The binder covers a patch of strands and loops on the C-type lysozyme inhibitor domain-containing protein from Hyphomicrobiales. This surface includes a loop rich in glycine and serine, strands bearing aromatic and lysine side chains, and an acidic loop.

Target: MEQEGKFLGLLNGALIWKADGRSILLSNGTESVLRLTPPTQEADVTIRVPGAESVDRQTVRYTCGDKTVDAEYINAGPVSIARLTIGDDFVVAANVLSGSGAKYAGGRYIWWAKGNEAMLYDLYRGTDADGIACVPAP

Starting antibody Fv: VH: QVQLQESGPGLVAPSQSLSITCTVSGFSLTGSLVNWVRQPPGKGLEWLGMIWDKRIIYYNSALKSRLSISKDNSKSQVFLKMNSLHTDDTARYYCARDSIYDSIYWGQGTTLTVSS VL: DIVLTQSPASLSASVGETVTITCRASGNIFRGLAWYQQKQGKSPQLLVYYAYALQDGVPSRFSGSGSGTQYSLKINSLQPDDFGSYYCQHSYTTPDTFGGGTKLEIK

Backbone model:
Amino acid sequence: MEQEGKFLGLLNGALIWKADGRSILLSNGTESVLRLTPPTQEADVTIRVPGAESVDRQTVRYTCGDKTVDAEYINAGPVSIARLTIGDDFVVAANVLSGSGAKYAGGRYIWWAKGNEAMLYDLYRGTDADGIACVPAP
Amino acid sequence: QVQLQESGPGLVAPSQSLSITCTVSGFSLTGSLVNWVRQPPGKGLEWLGMIWDKRIIYYNSALKSRLSISKDNSKSQVFLKMNSLHTDDTARYYCARDSIYDSIYWGQGTTLTVSS
Amino acid sequence: DIVLTQSPASLSASVGETVTITCRASGNIFRGLAWYQQKQGKSPQLLVYYAYALQDGVPSRFSGSGSGTQYSLKINSLQPDDFGSYYCQHSYTTPDTFGGGTKLEIK
């Protein structure tokens, strides 16, 4: 009763809102009254691979200069893909032709893995741009 | 056009050291992956090692204690050094390059003879 | 380390025949396999990479196939210029290794 009345009293004042990253702050002009943060949204995608008997998954974390990259390598018969979390970005990259190692292309990125290392290429910087060396994170 | 050319001393005495240079042209060496391969007379191909980024270097485990690979991107050169040479190190030495957008290209190779 | 077992070690065939050379890996190499041709006194020449991709300038009578641990090079309608040695190489991981070679001789 008293807590409900106090809450409603705060809402009866002049309220303003402002963005703060993913959140919205409601305030009475001098202090924030309520923080509204949207839930993280995600969806599942299912890929059926003809002739594949099993799926192999491996996750490796890399340090690529100032960035962290998490790569989940997924192999199902003839199909190879990588789920890449590159800082705040996320892409799904498909395995493509390579002379050596494994190259994956997805969105703006090319990911070239060989052994324990990789090179990250950002195509928004141009196709002639050098890659960033990536090594396993501790 | 992509080209690789190996150059080395040709003849070296046992126990001495070898330095072979791979000079590349027609592309940027930065970000390229370069392999070193050798072939003794009448025998198969043996992988020696690779350099990708100047900090990403791998060696054939049996030869690792004697090998050093480095590169100078500004000169478009990759270097293979080998210490404590044996007559068994007599071979033709090749560099081979791979990149993000191209297939693998080989040099013509250079012959090293290790003999007294 | 991945070991490549190449067979046969030698093969005799006539011009016009079709031959197949195999390469078996000791572990999955995810199509990271190349085929080279080497004529006596010459450097190796790339024929196929990524198990099935033809290098520019290689005739279409060469074809590669395979996945996992089993790979093949097929040469249709052999020509005189096709005789020599053939090597497979994996490059999916390190160290890279080569097969022992197949010598293809004219019958």
């Amino acid at each position: 009763m008293e807590q409900e009345g106090k809450f409603l009293g705060l809402l009866n004042g002049a309220l303003i809102w402002k963005a703060d990253g993913r959140s919205i702050l409601l305030s009475n002009g001098t202090e924030s009254v309520l923080r509204l943060t949207p839930p993280t949204q995600e969806a599942d995608v299912t890929i059926r691979v003809p002739g594949a008997e099993s799926v192999d998954r491996q996750t490796v974390r890399y340090t690529c200069g100032d960035k962290t990259v998490d790569a989940e390598y997924i192999n199902a018969g003839p199909v190879s893909i990588a789920r890449l979390t590159i800082g705040d970005d996320f892409v799904v990259a498909a395995n493509v032709l390579s002379g050596s190692g494994a190259k994956y292309a997805g969105g703006r990125y090319i990911w070239w893995a060989k052994g324990n290392e990789a090179m990250l290429y950002d195509l928004y910087r141009g196709t002639d741009a050098d890659g960033i060396a990536c090594v396993p994170a501790p | 056009q992509v080209q690789l050319q190996e150059s080395g001393p040709g003849l070296v005495a046992p126990s001495q050291s070898l330095s072979i240079t791979c000079t590349v042209s027609g592309f940027s060496l930065t970000g390229s992956l370069v392999n070193w391969v050798r072939q003794p007379p009448g025998k198969g191909l043996e992988w020696l090692g690779m350099i990708w980024d100047k900090r990403i270097i791998y060696y054939n485990s049996a030869l690792k204690s004697r090998l050093s690979i480095s590169k100078d991107n500004s000169k478009s050169q990759v270097f293979l050094k080998m210490n404590s040479l044996h007559t068994d190190d007599t071979a033709r030495y090749y560099c081979a390059r791979d990149s993000i957008y191209d297939s693998i290209y080989w040099g013509q190779g250079t012959t090293l003879t290790v003999s007294s | 380390d991945i070991v490549l077992t190449q067979s046969p070690a030698s093969l005799s065939a006539s011009v016009g025949e079709t031959v197949t050379i195999t390469c078996r890996a000791s572990g999955n190499i995810f199509r990271g396999l190349a085929w080279y041709q080497q004529k006596q006194g010459k450097s190796p020449q790339l024929l196929v990479y990524y198990a099935y991709a033809l290098q520019d300038g290689v005739p279409s009578r060469f074809s590669g196939s395979g996945s996992g641990t089993q790979y093949s090079l097929k040469i249709n309608s052999l020509q005189p210029d096709d005789f020599g040695s053939y090597y497979c190489q994996h490059s999916y991981t390190t160290p890279d290794t080569f097969g022992g070679g197949t010598k293809l001789e004219i019958k």

All structures and changes in binding described here are computed, not measured. H: and L: mark the binder's heavy and light chains, each numbered sequentially, and residues without a prefix are the target's. Each trial modifies the parent, meaning the best design so far.

## Trial 1

Q: In CDR-H2, H:Trp52 lies against Trp112, Ala113, Lys114, Glu117, Ala118 and Met119. What does H:W52Y do?

A: It is expected to reduce affinity sharply, and the parent stays. No reliable pose emerges, so the new contacts are unknown. Tyrosine's smaller ring probably cannot cover this broad patch.

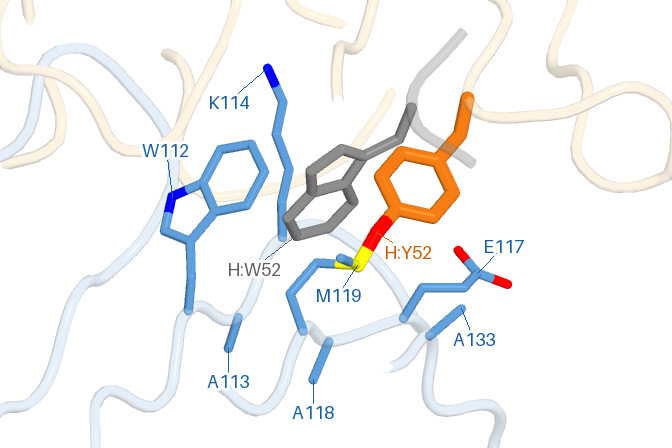
H:W52Y beside Trp112, Lys114 and Met119, with the old side chain gray, the new one orange and target residues blue. Here and below, any dashes link polar atoms that lie close in one sampled model; the description keeps to bonds found in a majority of the models.

## Trial 2

Q: H:Ser28 in CDR-H1 grazes Asp130. L:Ser91 in CDR-L3 touches Ser100 and hydrogen-bonds to the backbone of Gly99 and Gly101. How do H:S28N and L:S91D fare?

A: The predicted effect is negative, and both are dropped. H:Asn28 only brushes Asp128 and Asp130, while L:Asp91 keeps the Ser100 contact but loses its hydrogen bonds. A charge may be poorly accommodated against this loop.

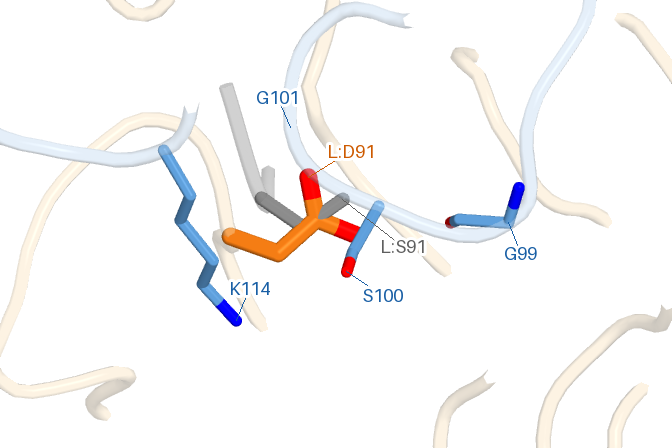
L:S91D beside Gly99, Ser100 and Gly101.

## Trial 3

Q: H:Asp53 touches Ala133, L:Phe30 touches Asn75, and L:Ser91 holds the Gly99 loop. H:Ile100 in CDR-H3 contacts Lys103, Ile110, Trp112 and Tyr121. What follows from H:D53N, H:I100V, L:F30N and L:S91L?

A: Predicted affinity is about the same, so the parent stands. H:Val100 retains the hydrophobic contacts, and L:Leu91 keeps the backbone bond to Gly101. H:Asn53 makes only glancing contact and L:Asn30 none that lasts, suggesting that the old contacts are dispensable or their loss is offset.

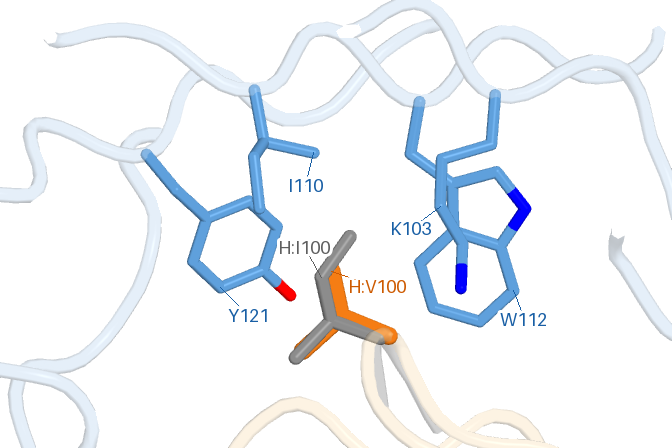
H:I100V among Lys103, Ile110, Trp112 and Tyr121.

## Trial 4

Q: H:Ser103 in CDR-H3 has no stable contact with the target. Does H:S103T matter?

A: This substitution is expected to enhance affinity and is carried forward. The threonine also stays clear of the target, while framework residue L:Tyr49 shifts from Ser98 to Leu97. The contacts do not explain the gain.

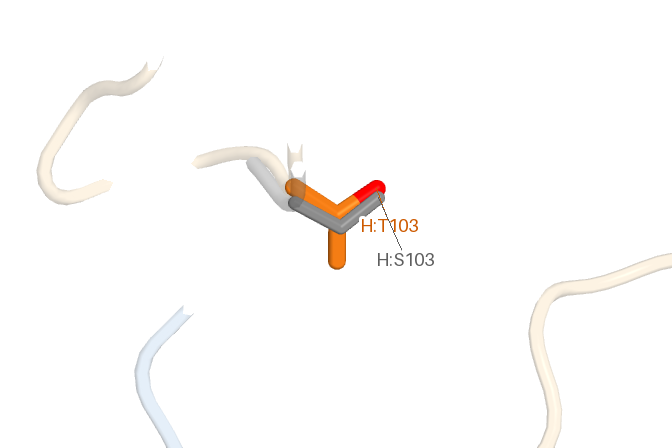
H:S103T, with no target residue near enough to draw.

## Trial 5

Q: In CDR-H1, the backbone of H:Gly31 bonds to Tyr121, and H:Leu33 rests on Trp112. What happens with H:G31Y and H:L33Y?

A: The predicted effect is strongly negative, and neither is kept. H:Tyr31 hydrogen-bonds to the Thr127 backbone, and H:Tyr33 to Ser100 and Lys114. However, H:Asp98 loses its hold on Gly99 and the Ser100 backbone, and H:Tyr58 its bond to Asn116. The bulky rings may displace more valuable interactions.

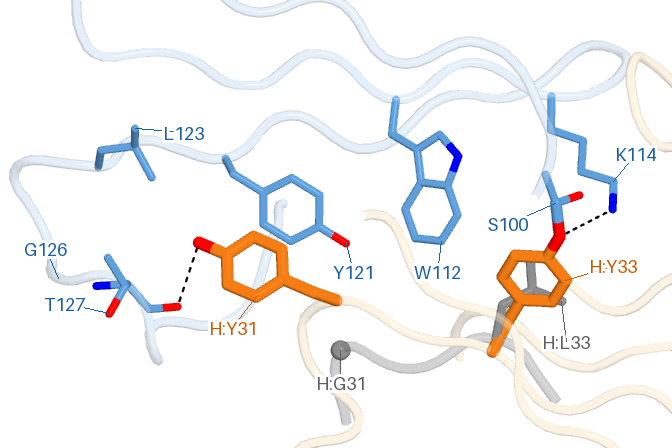
H:G31Y and H:L33Y near Ser100, Trp112, Tyr121 and Thr127, with the old binder overlaid on the new pose.

## Trial 6

Q: H:Thr30 touches Asp130, H:Tyr58 bonds to Asn116 and Glu117, and H:Ile100 sits on Ile110, Trp112 and Tyr121. L:Gly32 in CDR-L1 makes no lasting contact. What of H:T30S, H:Y58H, H:I100V and L:G32I?

A: Together they are expected to enhance affinity, giving a new parent. H:Ser30 hydrogen-bonds to Asp130, H:His58 keeps the Glu117 bond, and the H:Val100 backbone bonds to Lys103. L:Ile32 now covers Ser100, Gly101 and Ala102. Filling that space plausibly helps, though no substitution can be credited alone.

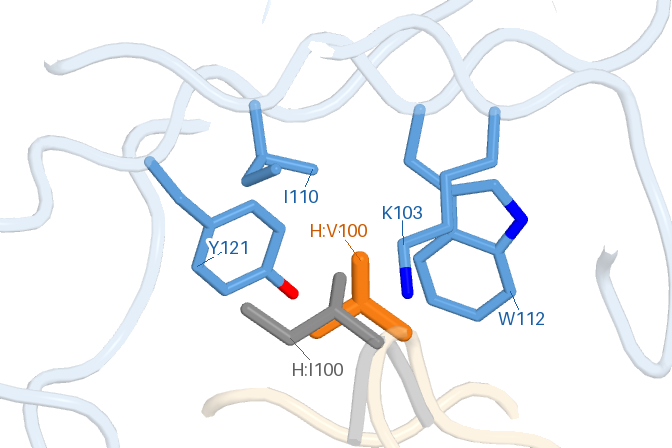
H:I100V beside Lys103, Ile110, Trp112 and Tyr121.

## Trial 7

Q: H:Gly31 still bonds to Tyr121, and H:Asp53 in CDR-H2 touches Ala133. How does the design respond to H:G31I and H:D53S?

A: The predicted effect is positive, and both join the parent. H:Ile31 trades the Tyr121 bond for contact with Asp128, H:Ser53 meets Met119, and H:Ser30 moves its bond to the Asp128 backbone. Added packing may help, as may removing a negative charge near the acidic loop.

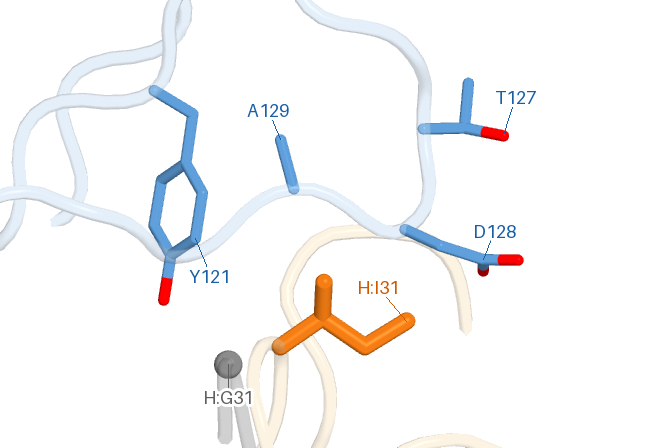
H:G31I near Tyr121, Thr127 and Asp128, with the old binder overlaid on the new pose.

## Trial 8

Q: H:Ile31 touches Asp128, and L:Ile32 covers Ser100 and Gly101. L:Tyr49 contacts Leu97 and Gly99, while L:Tyr50 in CDR-L2 touches Leu97 and bonds to Asn95. What comes of H:I31T, L:I32F, L:Y49R and L:Y50S?

A: This set is expected to reduce affinity and is discarded. H:Thr31 still meets Asp128, L:Phe32 shifts to Gly101 and Ala102, L:Arg49 keeps only Leu97, and L:Ser50 hardly reaches the target. Losing both tyrosines at once may leave the Leu97 loop poorly covered.

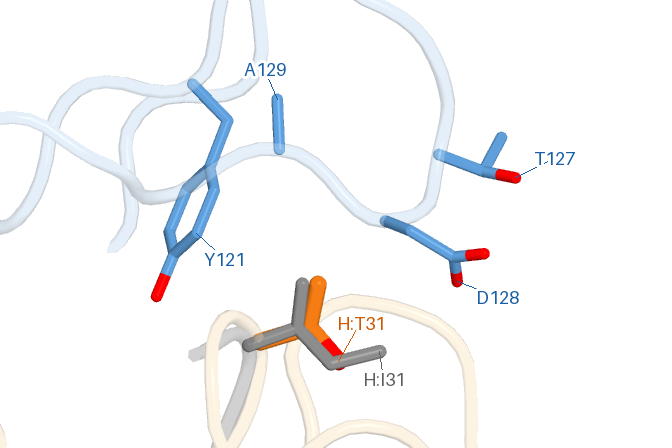
H:I31T near Tyr121, Thr127 and Asp128.

## Trial 9

Q: H:Ile31 meets Asp128, H:Val100 sits on Ile110, Trp112 and Tyr121, and L:Tyr50 contacts Asn95 and Leu97. What do H:I31L, H:V100I and L:Y50N bring?

A: The predicted effect is roughly neutral, leaving the parent in place. H:Leu31 adds contact with Tyr121, H:Ile100 matches valine's contacts, and L:Asn50 exchanges the Asn95 bond for one to the Ser98 backbone. Similar aliphatic side chains seem interchangeable at these heavy-chain positions.

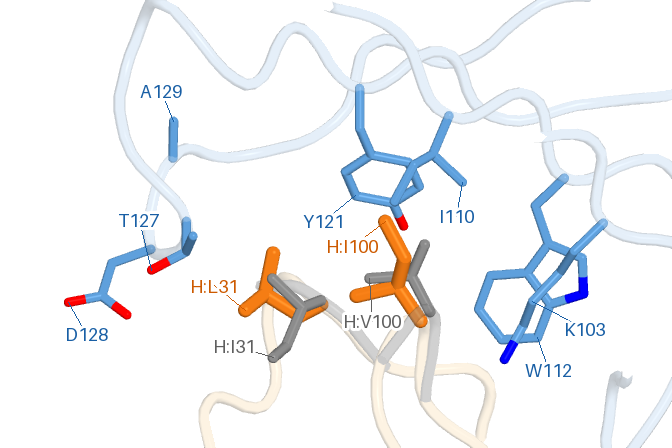
H:V100I and H:I31L near Ile110, Trp112, Tyr121 and Asp128.

## Trial 10

Q: H:Ser28 grazes Asp128, H:Ser30 contacts Asp128 and Asp130, and L:Tyr49 lies on Leu97 and Gly99. H:Asp98 in CDR-H3 touches Gly99 and Trp112 and bonds to Ser100's side chain and backbone. How do H:S28T, H:S30N, H:D98Q and L:Y49D fare?

A: They are expected to reduce affinity greatly, and none is retained. H:Thr28 meets Asp128, H:Asn30 loses the bond to it, and L:Asp49 only skims Gly99. H:Gln98 keeps just Trp112, and neighbouring backbone bonds to Lys103 vanish. Disruption of this CDR-H3 network is a likely contributor.

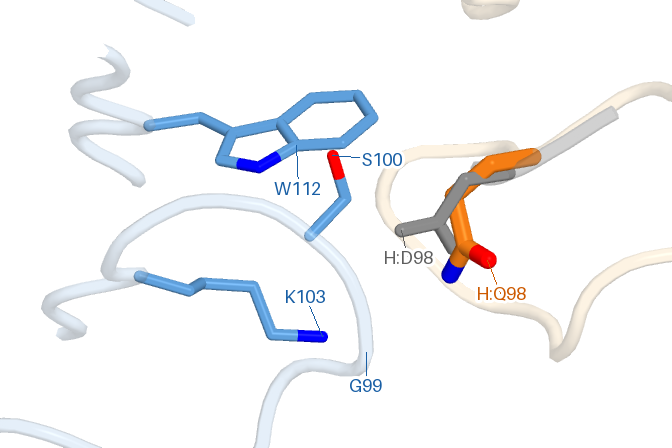
H:D98Q among Gly99, Ser100, Lys103 and Trp112.

## Trial 11

Q: L:Thr93 in CDR-L3 lightly touches Lys114 and Gly115. What does L:T93S change?

A: Predicted affinity hardly moves, and the parent remains. Serine makes the same faint contacts, and L:Ser91 regains a bond to Gly99. The threonine methyl group apparently contributes little.

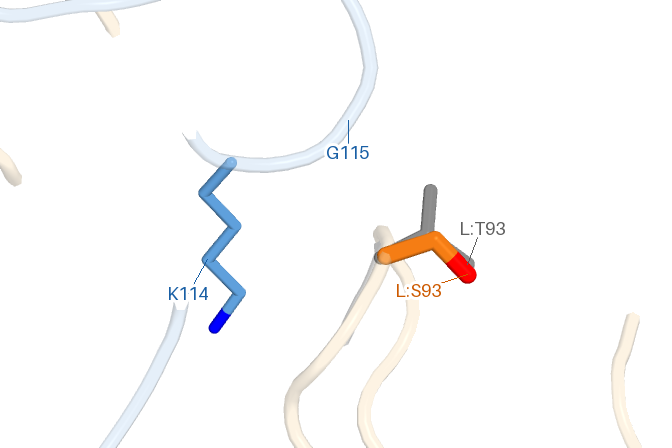
L:T93S near Lys114 and Gly115.

## Trial 12

Q: The backbone of H:Ser99 bonds to Lys103, L:Tyr50 contacts Asn95 and Leu97, and L:Ser91 meets Ser100 and Gly101. What results from H:S99E, L:Y50S and L:S91L?

A: The predicted effect is positive, and all three are adopted. H:Glu99 and L:Leu91 preserve the old contacts, while L:Ser50 bonds to the Ser98 backbone. Glutamate may complement Lys103's charge, and leaving L:Tyr49 on Leu97 may let serine suffice at L:50. Both light-chain substitutions appeared in earlier sets without a gain, so context may matter.

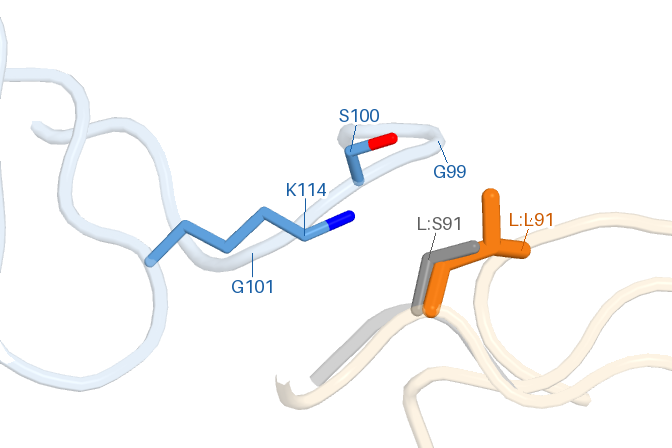
L:S91L beside Gly99, Ser100 and Gly101.

## Trial 13

Q: H:Ser53 touches Met119, H:Glu99 bonds through its backbone to Lys103, and L:Leu91 meets Ser100 and Gly101. What about H:S53R, H:E99D and L:L91A?

A: The combination is expected to reduce affinity and is set aside. All those contacts persist, and H:Arg53 adds a bond to the Gly131 backbone, but H:Ile31 leaves Asp128 and H:Ile56 leaves Ala133. Arginine may disturb its neighbours, or alanine may fill less space; the contacts do not settle the cause.

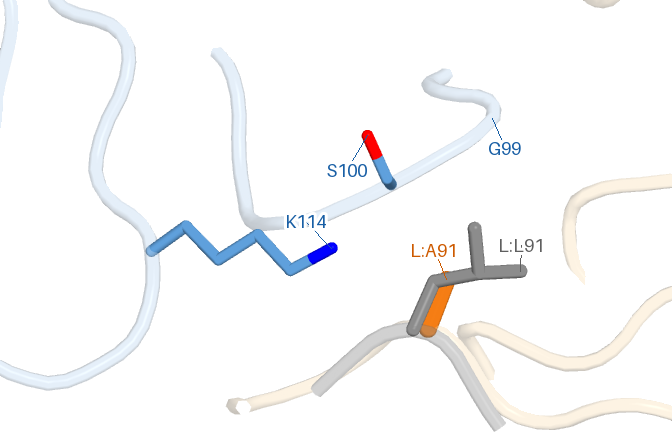
L:L91A near Gly99, Ser100 and Lys114.

## Trial 14

Q: H:Ser30 contacts Asp128 and Asp130, H:Ile31 touches Tyr121 and Asp128, and H:Arg55 grazes Gly65 and Ala133. H:Asp98 bonds to Ser100 and forms a salt bridge with Lys103. What follows from H:S30N, H:I31N, H:R55D and H:D98S?

A: A large negative effect is predicted, so the parent is kept. H:Asn30 bonds to Asp130 and H:Asn31 to the Gly131 backbone, while H:Asp55 loses contact. H:Ser98 retains only Trp112. Losing the carboxylate's interactions is again a likely cause, although H:S30N also appears in both trials that replace it.

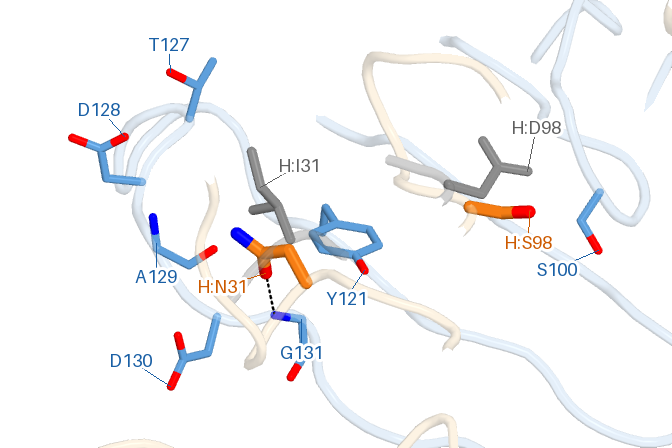
H:I31N and H:D98S near Ser100, Tyr121 and Asp128.

## The resulting design

The best design overall comes from trial 12. It carries H:T30S, H:G31I, H:D53S, H:Y58H, H:S99E, H:I100V, H:S103T, L:G32I, L:Y50S and L:S91L. Its interface is modelled with confidence, and its predicted affinity is far better than the starting design's.

Final sequence: VH: QVQLQESGPGLVAPSQSLSITCTVSGFSLSISLVNWVRQPPGKGLEWLGMIWSKRIIHYNSALKSRLSISKDNSKSQVFLKMNSLHTDDTARYYCARDEVYDTIYWGQGTTLTVSS VL: DIVLTQSPASLSASVGETVTITCRASGNIFRILAWYQQKQGKSPQLLVYSAYALQDGVPSRFSGSGSGTQYSLKINSLQPDDFGSYYCQHLYTTPDTFGGGTKLEIK

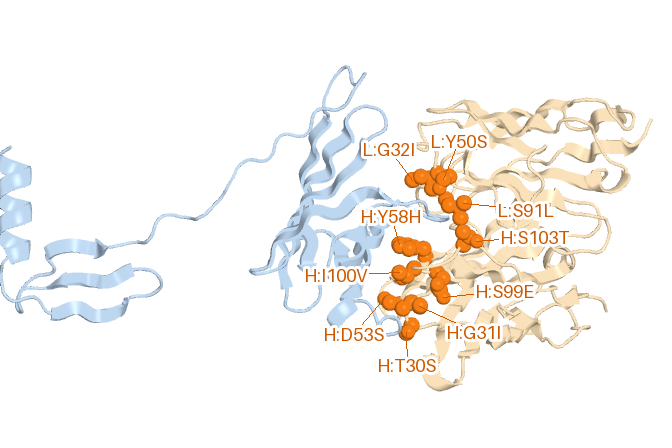
The final complex, with the target pale blue, the binder pale orange and side chains that differ from the start as orange spheres.

## What the target wants

The predictions favor a hydrophobic core centred on Trp112, with tryptophan at H:52 reaching across to Met119 and valine or isoleucine at H:100 against Ile110 and Tyr121. Beside it, they favor aspartate at H:98 to engage Ser100 and Lys103, and threonine at H:103 for reasons the contacts leave open.

Evidence elsewhere comes from combined substitutions. Near the acidic loop, it points to serine at H:30 and H:53 and isoleucine or leucine at H:31. Along the loop from Leu97 to Gly101, it supports isoleucine at L:32, leucine at L:91 and tyrosine at L:49, with room for a small polar residue at L:50. The best design also places H:His58 against Glu117, H:Glu99 by Lys103 and L:Asp96 in a salt bridge with Lys114.

The predictions disfavor tyrosine at H:52, paired tyrosines at H:31 and H:33, and sets that replace H:Asp98 or L:Tyr49 or put aspartate at L:91. New hydrogen bonds at the rim do not appear to compensate for disturbing the central ones.